Scientist: The target is an antibiotic biosynthesis monooxygenase from Chloroflexota: MEVPIVITEVAIFTALPGKDDQLGHAILQGLDIVRQHSECITAHATRCIEQPGRYMVNIVWTSLEAHTVDFRGGPLFPQWRGYIDGLIEGSAEIFHYQPF

The starting antibody Fv, numbered sequentially along each chain, is: VH: DVQLQESGPSLVKPSQTLSLTCSVTGDSIEDDHYSWIRKFPGNRLEYMGYVAPEGRTNYNPSLKSRISITRDTSKNQYYLDLNSVTTEDTATYYCANVWRGYWGQGTLVTVSA VL: DIVLTQSPATLSVTPGNSVSLSCRASQSVNKNLHWYQQKSHESPRLLIKFANILISGIPSRFSGSGSGTDFTLSINSVETEDFGMYFCQQGKSYPYTFGGGTKLEIK

Structure prediction before any mutation:
């Protein structure tokens, strides 16, 4: 049996002016939606100490496709975006990382 | 800002196919889920279905055999086809991004002989 | 399908007074309950998402509360532009469903 390679998504969000706390709460509530996905292994968020309103979200997926195809094309994605919509400056900075 | 606008015929005969177009500006339909909702006389709203960023669709089971949602990403448009309509399909049809709260103006479609 | 029952069907109020609109779900929707306003000849306007999150640009006199099966939309000091229909909508279980609406009208 092959050992599965998990993929870590790192997403950086910057709050709109005046939305620092709202974004933090929305991220935590929205991660409860993300965790419902069967291919989501873990999900959590941390707040940048140096820059208030900057948040890092770490989500471990069973594969890249689990995030970029299955989650994004499924019913949970728009709900996750629904928590964040209107609170972030620009778009999230998202990269995927694999073990090395 | 995201804007949605429905277009299509206002009168369709029974047994025919109801076909509508939603034109989207301010967002790419490849970046989010987009939906069709209808409002019957008497103010009952029904969620009809959606198309996902990669083109996957999901339909209300009550309409599954009759509904088709398609899109043309080069025009940033998506479409509703509802087959074999009856007078019970008379409604105002909306295209929407429900989760972000963007709705079109709505278009009344009457199904009548 | 999850049935959403809104009450009352019609609510008459004098501008300046406060009101509460009820939405009850046939099974738990957690916080996945959203509120819309629809005025005559207009499209629905999202007011509250996820039970209690006010949409940007919506006046602060609107608020939402509840979780599970019982939800309330509150309007503090109703203004003349607030009259119209109000719908709740659940997004917990597909197909998503809407309540039958409450008509808010001038007393």
């Amino acid at each position: 049996m092959e050992v599965p390679i998990v993929i870590t998504e790192v997403a950086i969000f910057t709050a709109l002016p005046g939305k620092d706390d709202q974004l933090g709460h929305a991220i935590l509530q929205g991660l409860d939606i993300v965790r419902q996905h069967s291919e989501c292994i873990t999900a959590h968020a941390t707040r940048c100490i140096e820059q208030p309103g900057r948040y890092m979200v770490n989500i471990v997926w069973t594969s890249l496709e689990a995030h970029t195809v299955d989650f994004r094309g499924g019913p949970l994605f728009p709900q996750w975006r629904g928590y964040i919509d209107g609170l972030i400056e620009g778009s999230a900075e998202i990269f995927h990382y694999q073990p090395f | 800002d995201v804007q949605l606008q429905e277009s299509g015929p206002s009168l369709v005969k029974p047994s025919q196919t109801l076909s509508l177009t939603c034109s989207v500006t301010g967002d790419s339909i490849e970046d989010d889920h987009y939906s069709w909702i209808r409002k019957f006389p008497g103010n009952r709203l029904e969620y009809m279905g959606y198309v996902a960023p990669e083109g996957r669709t999901n339909y209300n089971p009550s309409l599954k055999s009759r509904i088709s949602i398609t899109r043309d990403t080069s025009k940033n448009q998506y479409y509703l086809d509802l087959n074999s309509v009856t007078t019970e399909d008379t409604a105002t049809y909306y295209c929407a991004n429900v989760w972000r709260g963007y709705w079109g103006q709505g278009t009344l479609v009457t199904v009548s002989a | 399908d999850i049935v959403l029952t809104q009450s009352p069907a019609t609510l008459s109020v004098t501008p300046g007074n406060s009101v509460s609109l009820s939405c009850r779900a046939s099974q738990s929707v957690n916080k996945n309950l959203h509120w819309y306003q629809q005025k005559s000849h207009e499209s629905p306007r999202l007011l509250i998402k996820f039970a209690n999150i006010l949409i940007s640009g919506i006046p602060s006199r609107f608020s939402g509360s509840g979780s599970g099966t019982d939800f309330t939309l509150s309007i503090n000091s109703v203004e003349t532009e607030d009259f119209g229909m109000y719908f709740c909508q659940q997004g917990k279980s597909y197909p998503y469903t809407f309540g039958g609406g409450t008509k808010l009208e001038i007393k």

All structures and binding effects here are predicted by computation, not measured.

What does leucine in place of light Phe50 do?

Colleague: Predicted binding is much weaker. This CDR-L2 phenylalanine lies against the target's helical Gln79, Gly82 and Tyr83, whereas the mutant has no reliable placement. Leucine may cover that surface less well than a flat ring.

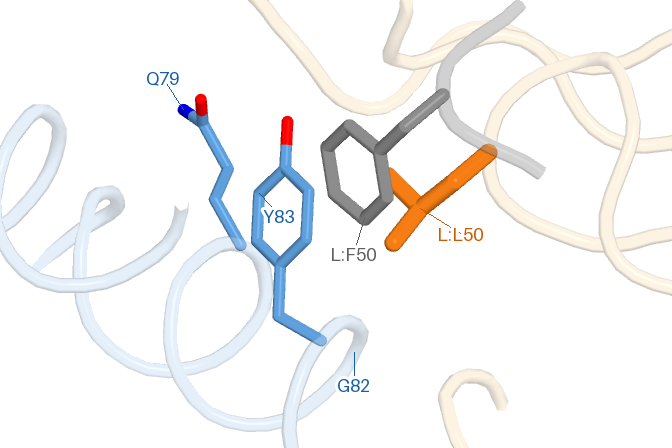
Leucine in place of light Phe50 near target Gln79, Gly82 and Tyr83, with the old side chain gray, the new orange and target residues blue. Here and below, any dashes link polar atoms that lie close in one sampled model; a bond that most other predictions lack is treated as absent in the text.

Scientist: And aspartate in place of light Tyr96?

Colleague: Computed binding goes down sharply. This CDR-L3 tyrosine only grazes the target's Pro75 and Gln79, and the mutant's position is uncertain. Such slight contacts don't explain the loss.

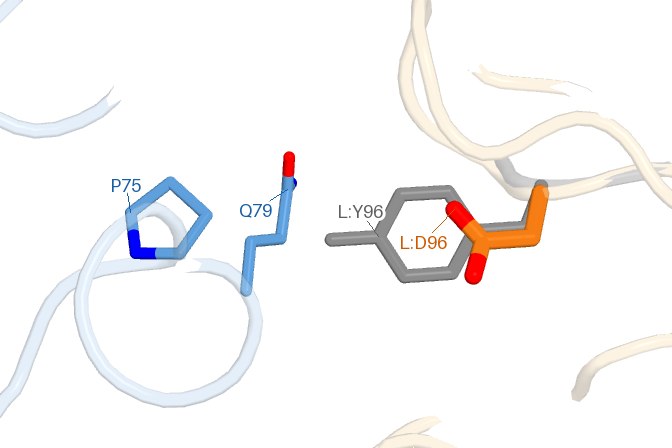
Aspartate in place of light Tyr96, near target Pro75 and Gln79.

Scientist: Take isoleucine in place of heavy Asp32, tyrosine in place of light Phe50 and phenylalanine in place of light Tyr96.

Colleague: That mutant is far inferior by the score, with no dependable binding arrangement. Isoleucine cannot keep Asp32's salt bridge to the target's Arg81, and tyrosine adds a hydroxyl to a packing ring, but the three effects cannot be separated.

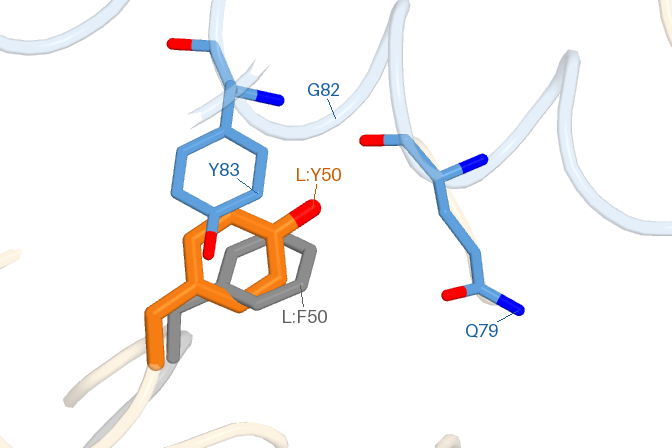
Tyrosine in place of light Phe50, near target Gln79, Gly82 and Tyr83.

Scientist: How about histidine in place of heavy Glu54?

Colleague: It is computed to be favorable and becomes the incumbent. The CDR-H2 glutamate hardly reaches the target's Val69, Arg72 and Gly73. Histidine rests against Val69 and hydrogen-bonds to the target's Thr68 backbone. That closer fit to the helix apparently outweighs two lost backbone hydrogen bonds, from heavy Glu30 to target Arg72 and light Gly91 to target Gln79.

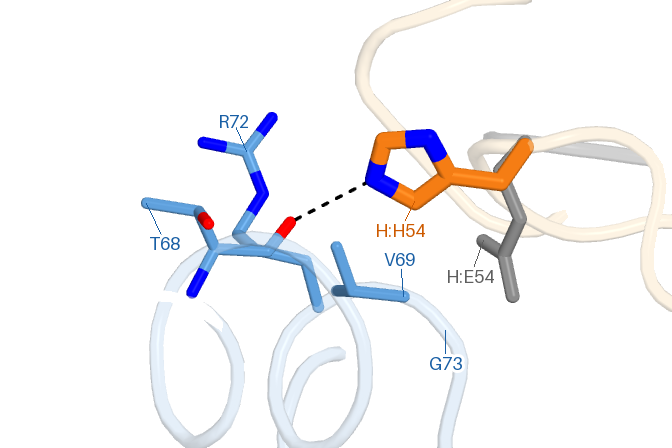
Histidine in place of heavy Glu54, near target Thr68, Val69, Arg72 and Gly73.

Scientist: What about asparagine in place of heavy Ala52, histidine in place of heavy Trp99 and asparagine in place of light Lys92?

Colleague: This is expected to be a much weaker binder, and it cannot be placed confidently. In the incumbent, Ala52 touches the target's Gly73, Trp99 covers its Pro78 and Gln79, and Lys92 makes no lasting contact. No single mutation can be blamed.

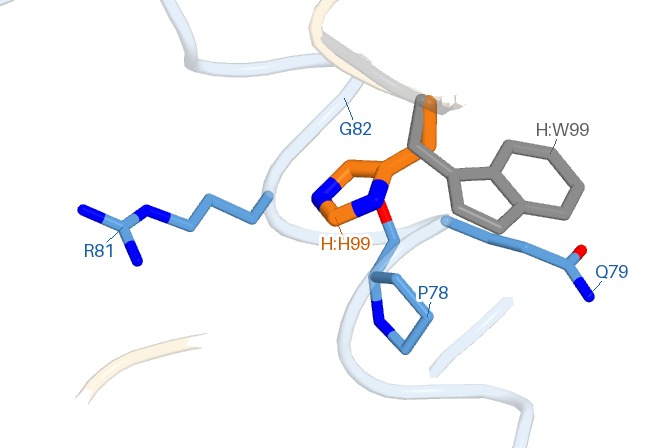
Histidine in place of heavy Trp99, near target Pro78, Gln79, Arg81 and Gly82.

Scientist: And leucine in place of light Ile53?

Colleague: Computed binding is about the same, so the incumbent stays. Both side chains lean on the target's Tyr83, which seems to accept either hydrophobic shape.

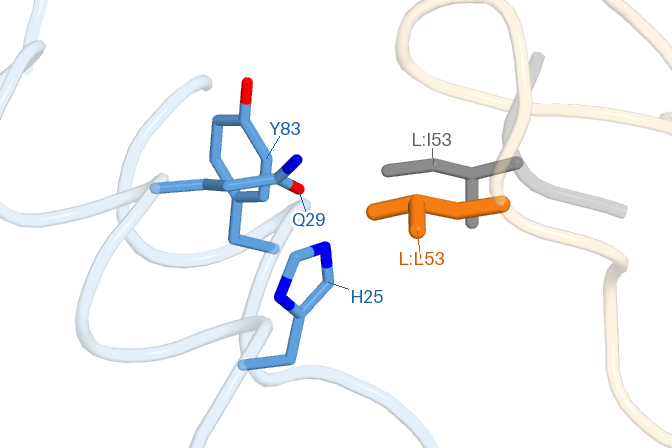
Leucine in place of light Ile53, near target His25, Gln29 and Tyr83.

Scientist: Suppose leucine in place of light Ile53 comes with glutamate in place of heavy Asp32 and aspartate in place of light Gly91.

Colleague: Predicted binding is far weaker, and the docking is uncertain. Leucine alone is neutral, so suspicion falls on the others. Glutamate lengthens the salt-bridge partner of the target's Arg81, while aspartate adds bulk and charge near its Gln79.

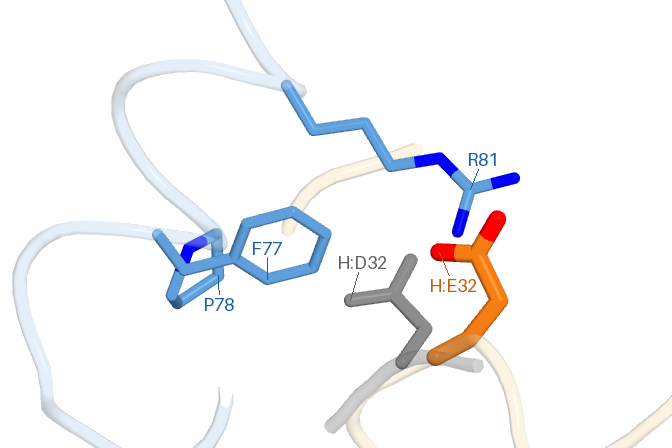
Glutamate in place of heavy Asp32, near target Phe77, Pro78 and Arg81.

Scientist: What of threonine in place of heavy Asp27 and asparagine in place of heavy Arg100?

Colleague: The pair is computed to be strongly unfavorable, leaving no trustworthy complex. Asp27 only brushes the target's Arg81. Arg100 in CDR-H3, although near that like charge, forms a salt bridge with Asp85 in a target loop. Losing the bridge is a plausible cause.

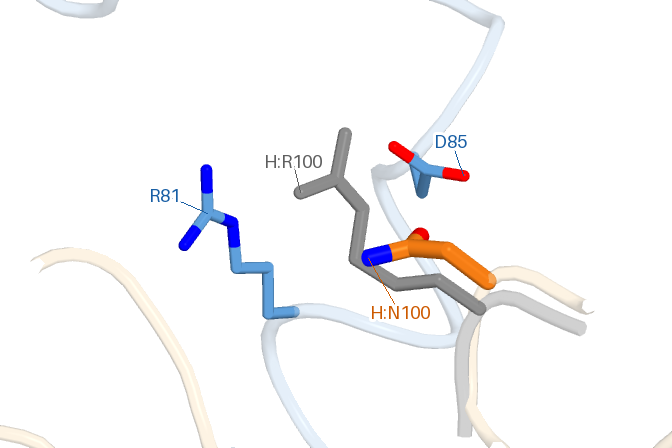
Asparagine in place of heavy Arg100, near target Arg81 and Asp85.

Scientist: And histidine in place of light Phe50, with glycine in place of light Ser56?

Colleague: Computed binding drops steeply, with no clear placement. Ser56 has no persistent contact, so the smaller, more polar ring against the target's Gln79, Gly82 and Tyr83 is the likelier cause.

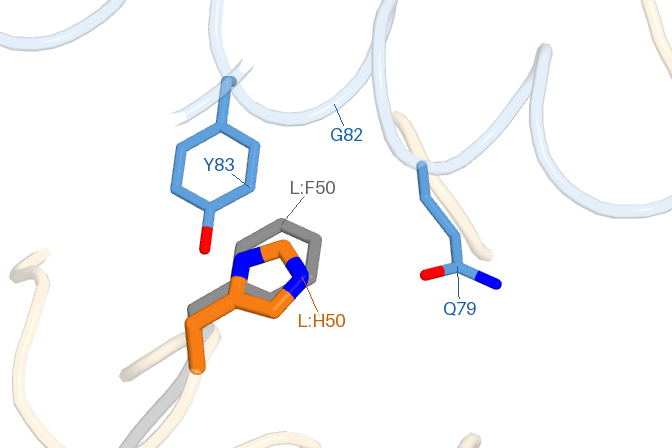
Histidine in place of light Phe50, near target Gln79, Gly82 and Tyr83.

Scientist: On the heavy chain, consider asparagine in place of Asp31, asparagine in place of Ala52 and histidine in place of Trp99.

Colleague: This is expected to be a much stronger binder, and it becomes the incumbent. Asn31 keeps the backbone hydrogen bond to the target's Arg81. Asn52 still touches target Gly73 and adds a hydrogen bond to its backbone, which glycine leaves accessible. His99 lies against target Pro78 and Arg81, rather than Pro78 and Gln79. Heavy His33 also gains packing on target Gly73 and Phe77, while heavy Arg56 loses its packing on Gly73.

Two of these mutations also appear in the far inferior mutant with asparagine in place of light Lys92, so their company evidently matters, and none earns the credit alone.

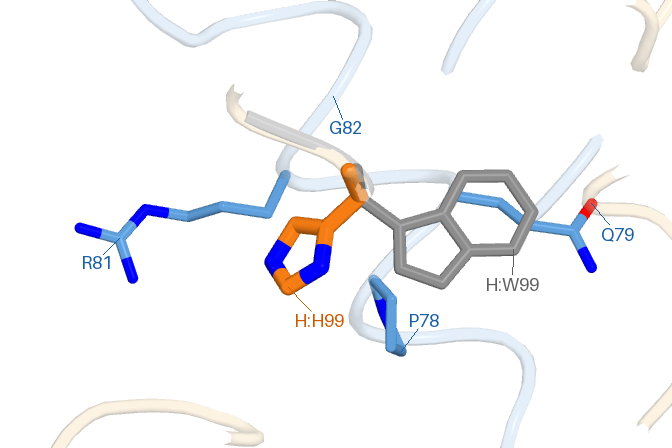
Histidine in place of heavy Trp99, near target Pro78, Gln79, Arg81 and Gly82.

Scientist: What follows from leucine in place of heavy His99 and valine in place of heavy Arg100?

Colleague: The mutant is far inferior by the score and lacks a credible docking. It gives up both the ring against the target's Pro78 and Arg81 and the charge paired with its Asp85. Either loss could matter.

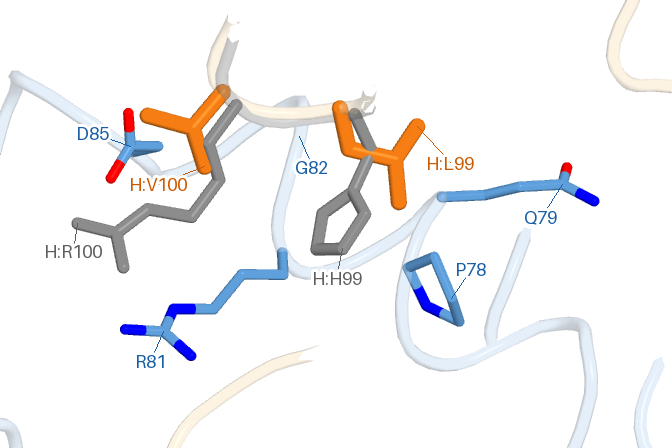
Leucine in place of heavy His99 and valine in place of heavy Arg100, near target Pro78, Arg81 and Asp85.

Scientist: And isoleucine in place of light Asn32?

Colleague: Predicted binding is essentially unchanged, and the incumbent stands. This CDR-L1 position loses its hydrogen bond to the target's Gln79 but still presses against it. Elsewhere, heavy Tyr102 gains a hydrogen bond to target Asp85, while light Tyr94 leaves target Pro75. The shifts may cancel.

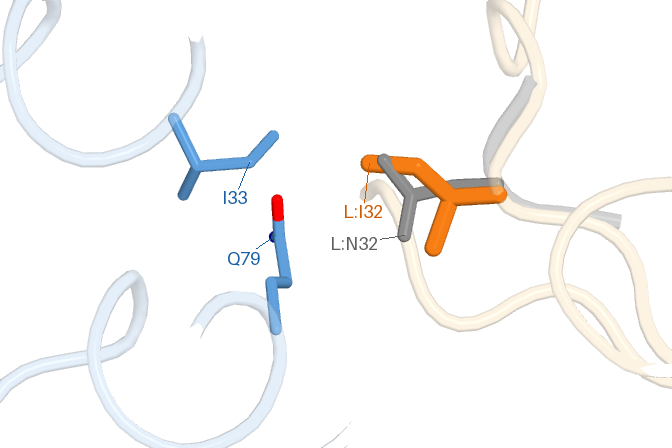
Isoleucine in place of light Asn32, near target Ile33 and Gln79.

Scientist: How about glutamate in place of heavy Pro53, histidine in place of light Lys49 and valine in place of light Tyr94?

Colleague: Together they are computed to be highly unfavorable, with no settled placement. Pro53 sits against the target's Arg72, and Tyr94 against its Pro75. Framework Lys49 hydrogen-bonds to the target backbone at Gly82 and Asp85, which histidine may be too short to reach. The individual costs are unknown.

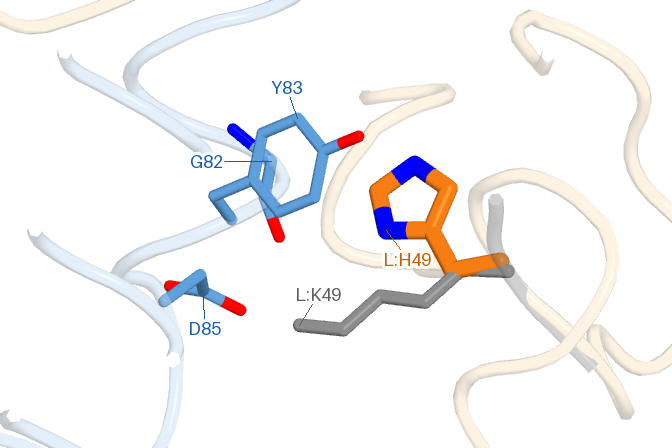
Histidine in place of light Lys49, near target Gly82, Tyr83 and Asp85.

Scientist: Take arginine in place of heavy Tyr50 and glutamine in place of heavy Arg100.

Colleague: Computed binding goes far down, and the complex is poorly defined. Tyr50 scarcely meets the target's Gly73. Neutral glutamine cannot keep the salt bridge to its Asp85, a possible cause shared with the asparagine and valine mutants.

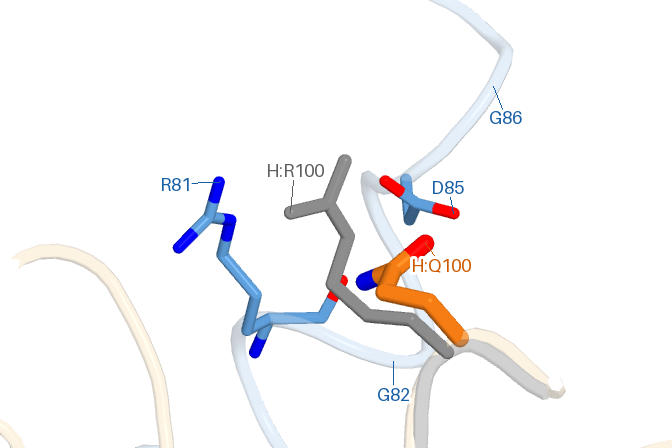
Glutamine in place of heavy Arg100, near target Arg81, Gly82, Asp85 and Gly86.

Scientist: And glycine in place of heavy Pro53, with serine in place of light Lys49?

Colleague: Expect a much weaker binder, with no reliable docking. Glycine removes the ring beside the target's Arg72 and may loosen CDR-H2. Serine probably falls short of the target backbone at Gly82 and Asp85. Either could be responsible.

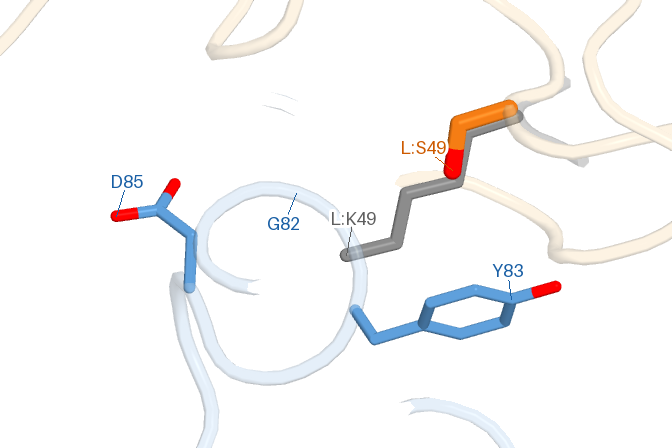
Serine in place of light Lys49, near target Gly82, Tyr83 and Asp85.

Scientist: What about isoleucine in place of light Asn32, with alanine in place of light Tyr94?

Colleague: This mutant is superior by the score and becomes the incumbent. Ile32 again packs against the target's Gln79 without a hydrogen bond, and Ala94 gives up the contact with its Pro75. Heavy His54 gains packing on target Arg72, heavy His99 reaches target Gln79, and heavy Tyr102 hydrogen-bonds to target Asp85, though heavy Asp32 loses its salt bridge.

Isoleucine alone is neutral, so alanine appears to make the difference in this setting. Perhaps less bulk lets the antibody settle better, but the contacts don't establish that.

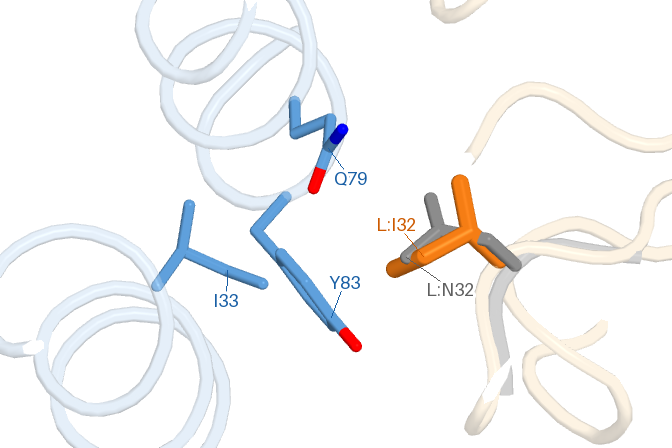
Isoleucine in place of light Asn32, near target Ile33, Gln79 and Tyr83.

Scientist: And valine in place of heavy Pro53, with threonine in place of light Ser93?

Colleague: The two designs are level by the score, so the incumbent remains. Valine keeps the contact with the target's Arg72 and adds its Phe77, while neither residue at light 93 makes lasting contact. Heavy Asp32 regains its salt bridge, but heavy Glu30 and Asn31 lose hydrogen bonds to target Arg72, perhaps an even trade.

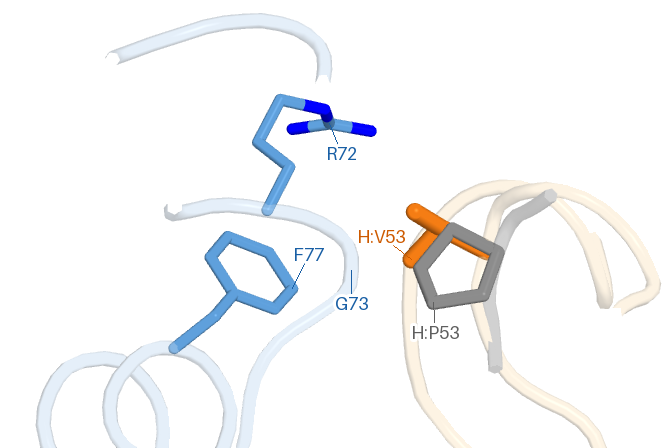
Valine in place of heavy Pro53, near target Arg72, Gly73 and Phe77.

Scientist: Which design is best overall?

Colleague: The one carrying heavy Asn31, Asn52, His54 and His99 with light Ile32 and Ala94. Its predicted binding is far stronger than the starting design's, and its interface is confidently modelled: VH: DVQLQESGPSLVKPSQTLSLTCSVTGDSIENDHYSWIRKFPGNRLEYMGYVNPHGRTNYNPSLKSRISITRDTSKNQYYLDLNSVTTEDTATYYCANVHRGYWGQGTLVTVSA VL: DIVLTQSPATLSVTPGNSVSLSCRASQSVNKILHWYQQKSHESPRLLIKFANILISGIPSRFSGSGSGTDFTLSINSVETEDFGMYFCQQGKSAPYTFGGGTKLEIK

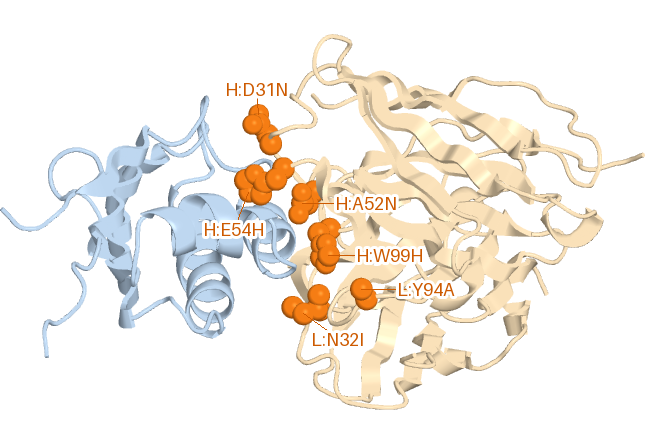
The whole final complex, with the target pale blue, the binder pale orange and side chains that differ from the start as orange spheres.

Scientist: What does this target want from a binder?

Colleague: The predictions favor polar side chains that both pack and hydrogen-bond along the target's backbone: heavy His54 at Thr68 and Val69, and heavy Asn52 and His33 around Gly73. Heavy Asn31 and His99, favorable as part of a group, meet target Arg72, Arg81, Pro78 and Gln79.

They also favor light Phe50 across the target's Gln79, Gly82 and Tyr83, with isoleucine or leucine at light 53. Long, positive side chains seem to suit the end of that helix, with light Lys49 at the target's Gly82 backbone and heavy Arg100 at its Asp85, although neither is mutated alone. Alanine at light 94 is favored alongside light Ile32.

Avoid leucine at light 50 and aspartate at light 96. Be wary of any replacement of light Phe50, light Lys49, heavy Asp32 or heavy Arg100, since every mutant with one is predicted to bind far more weakly.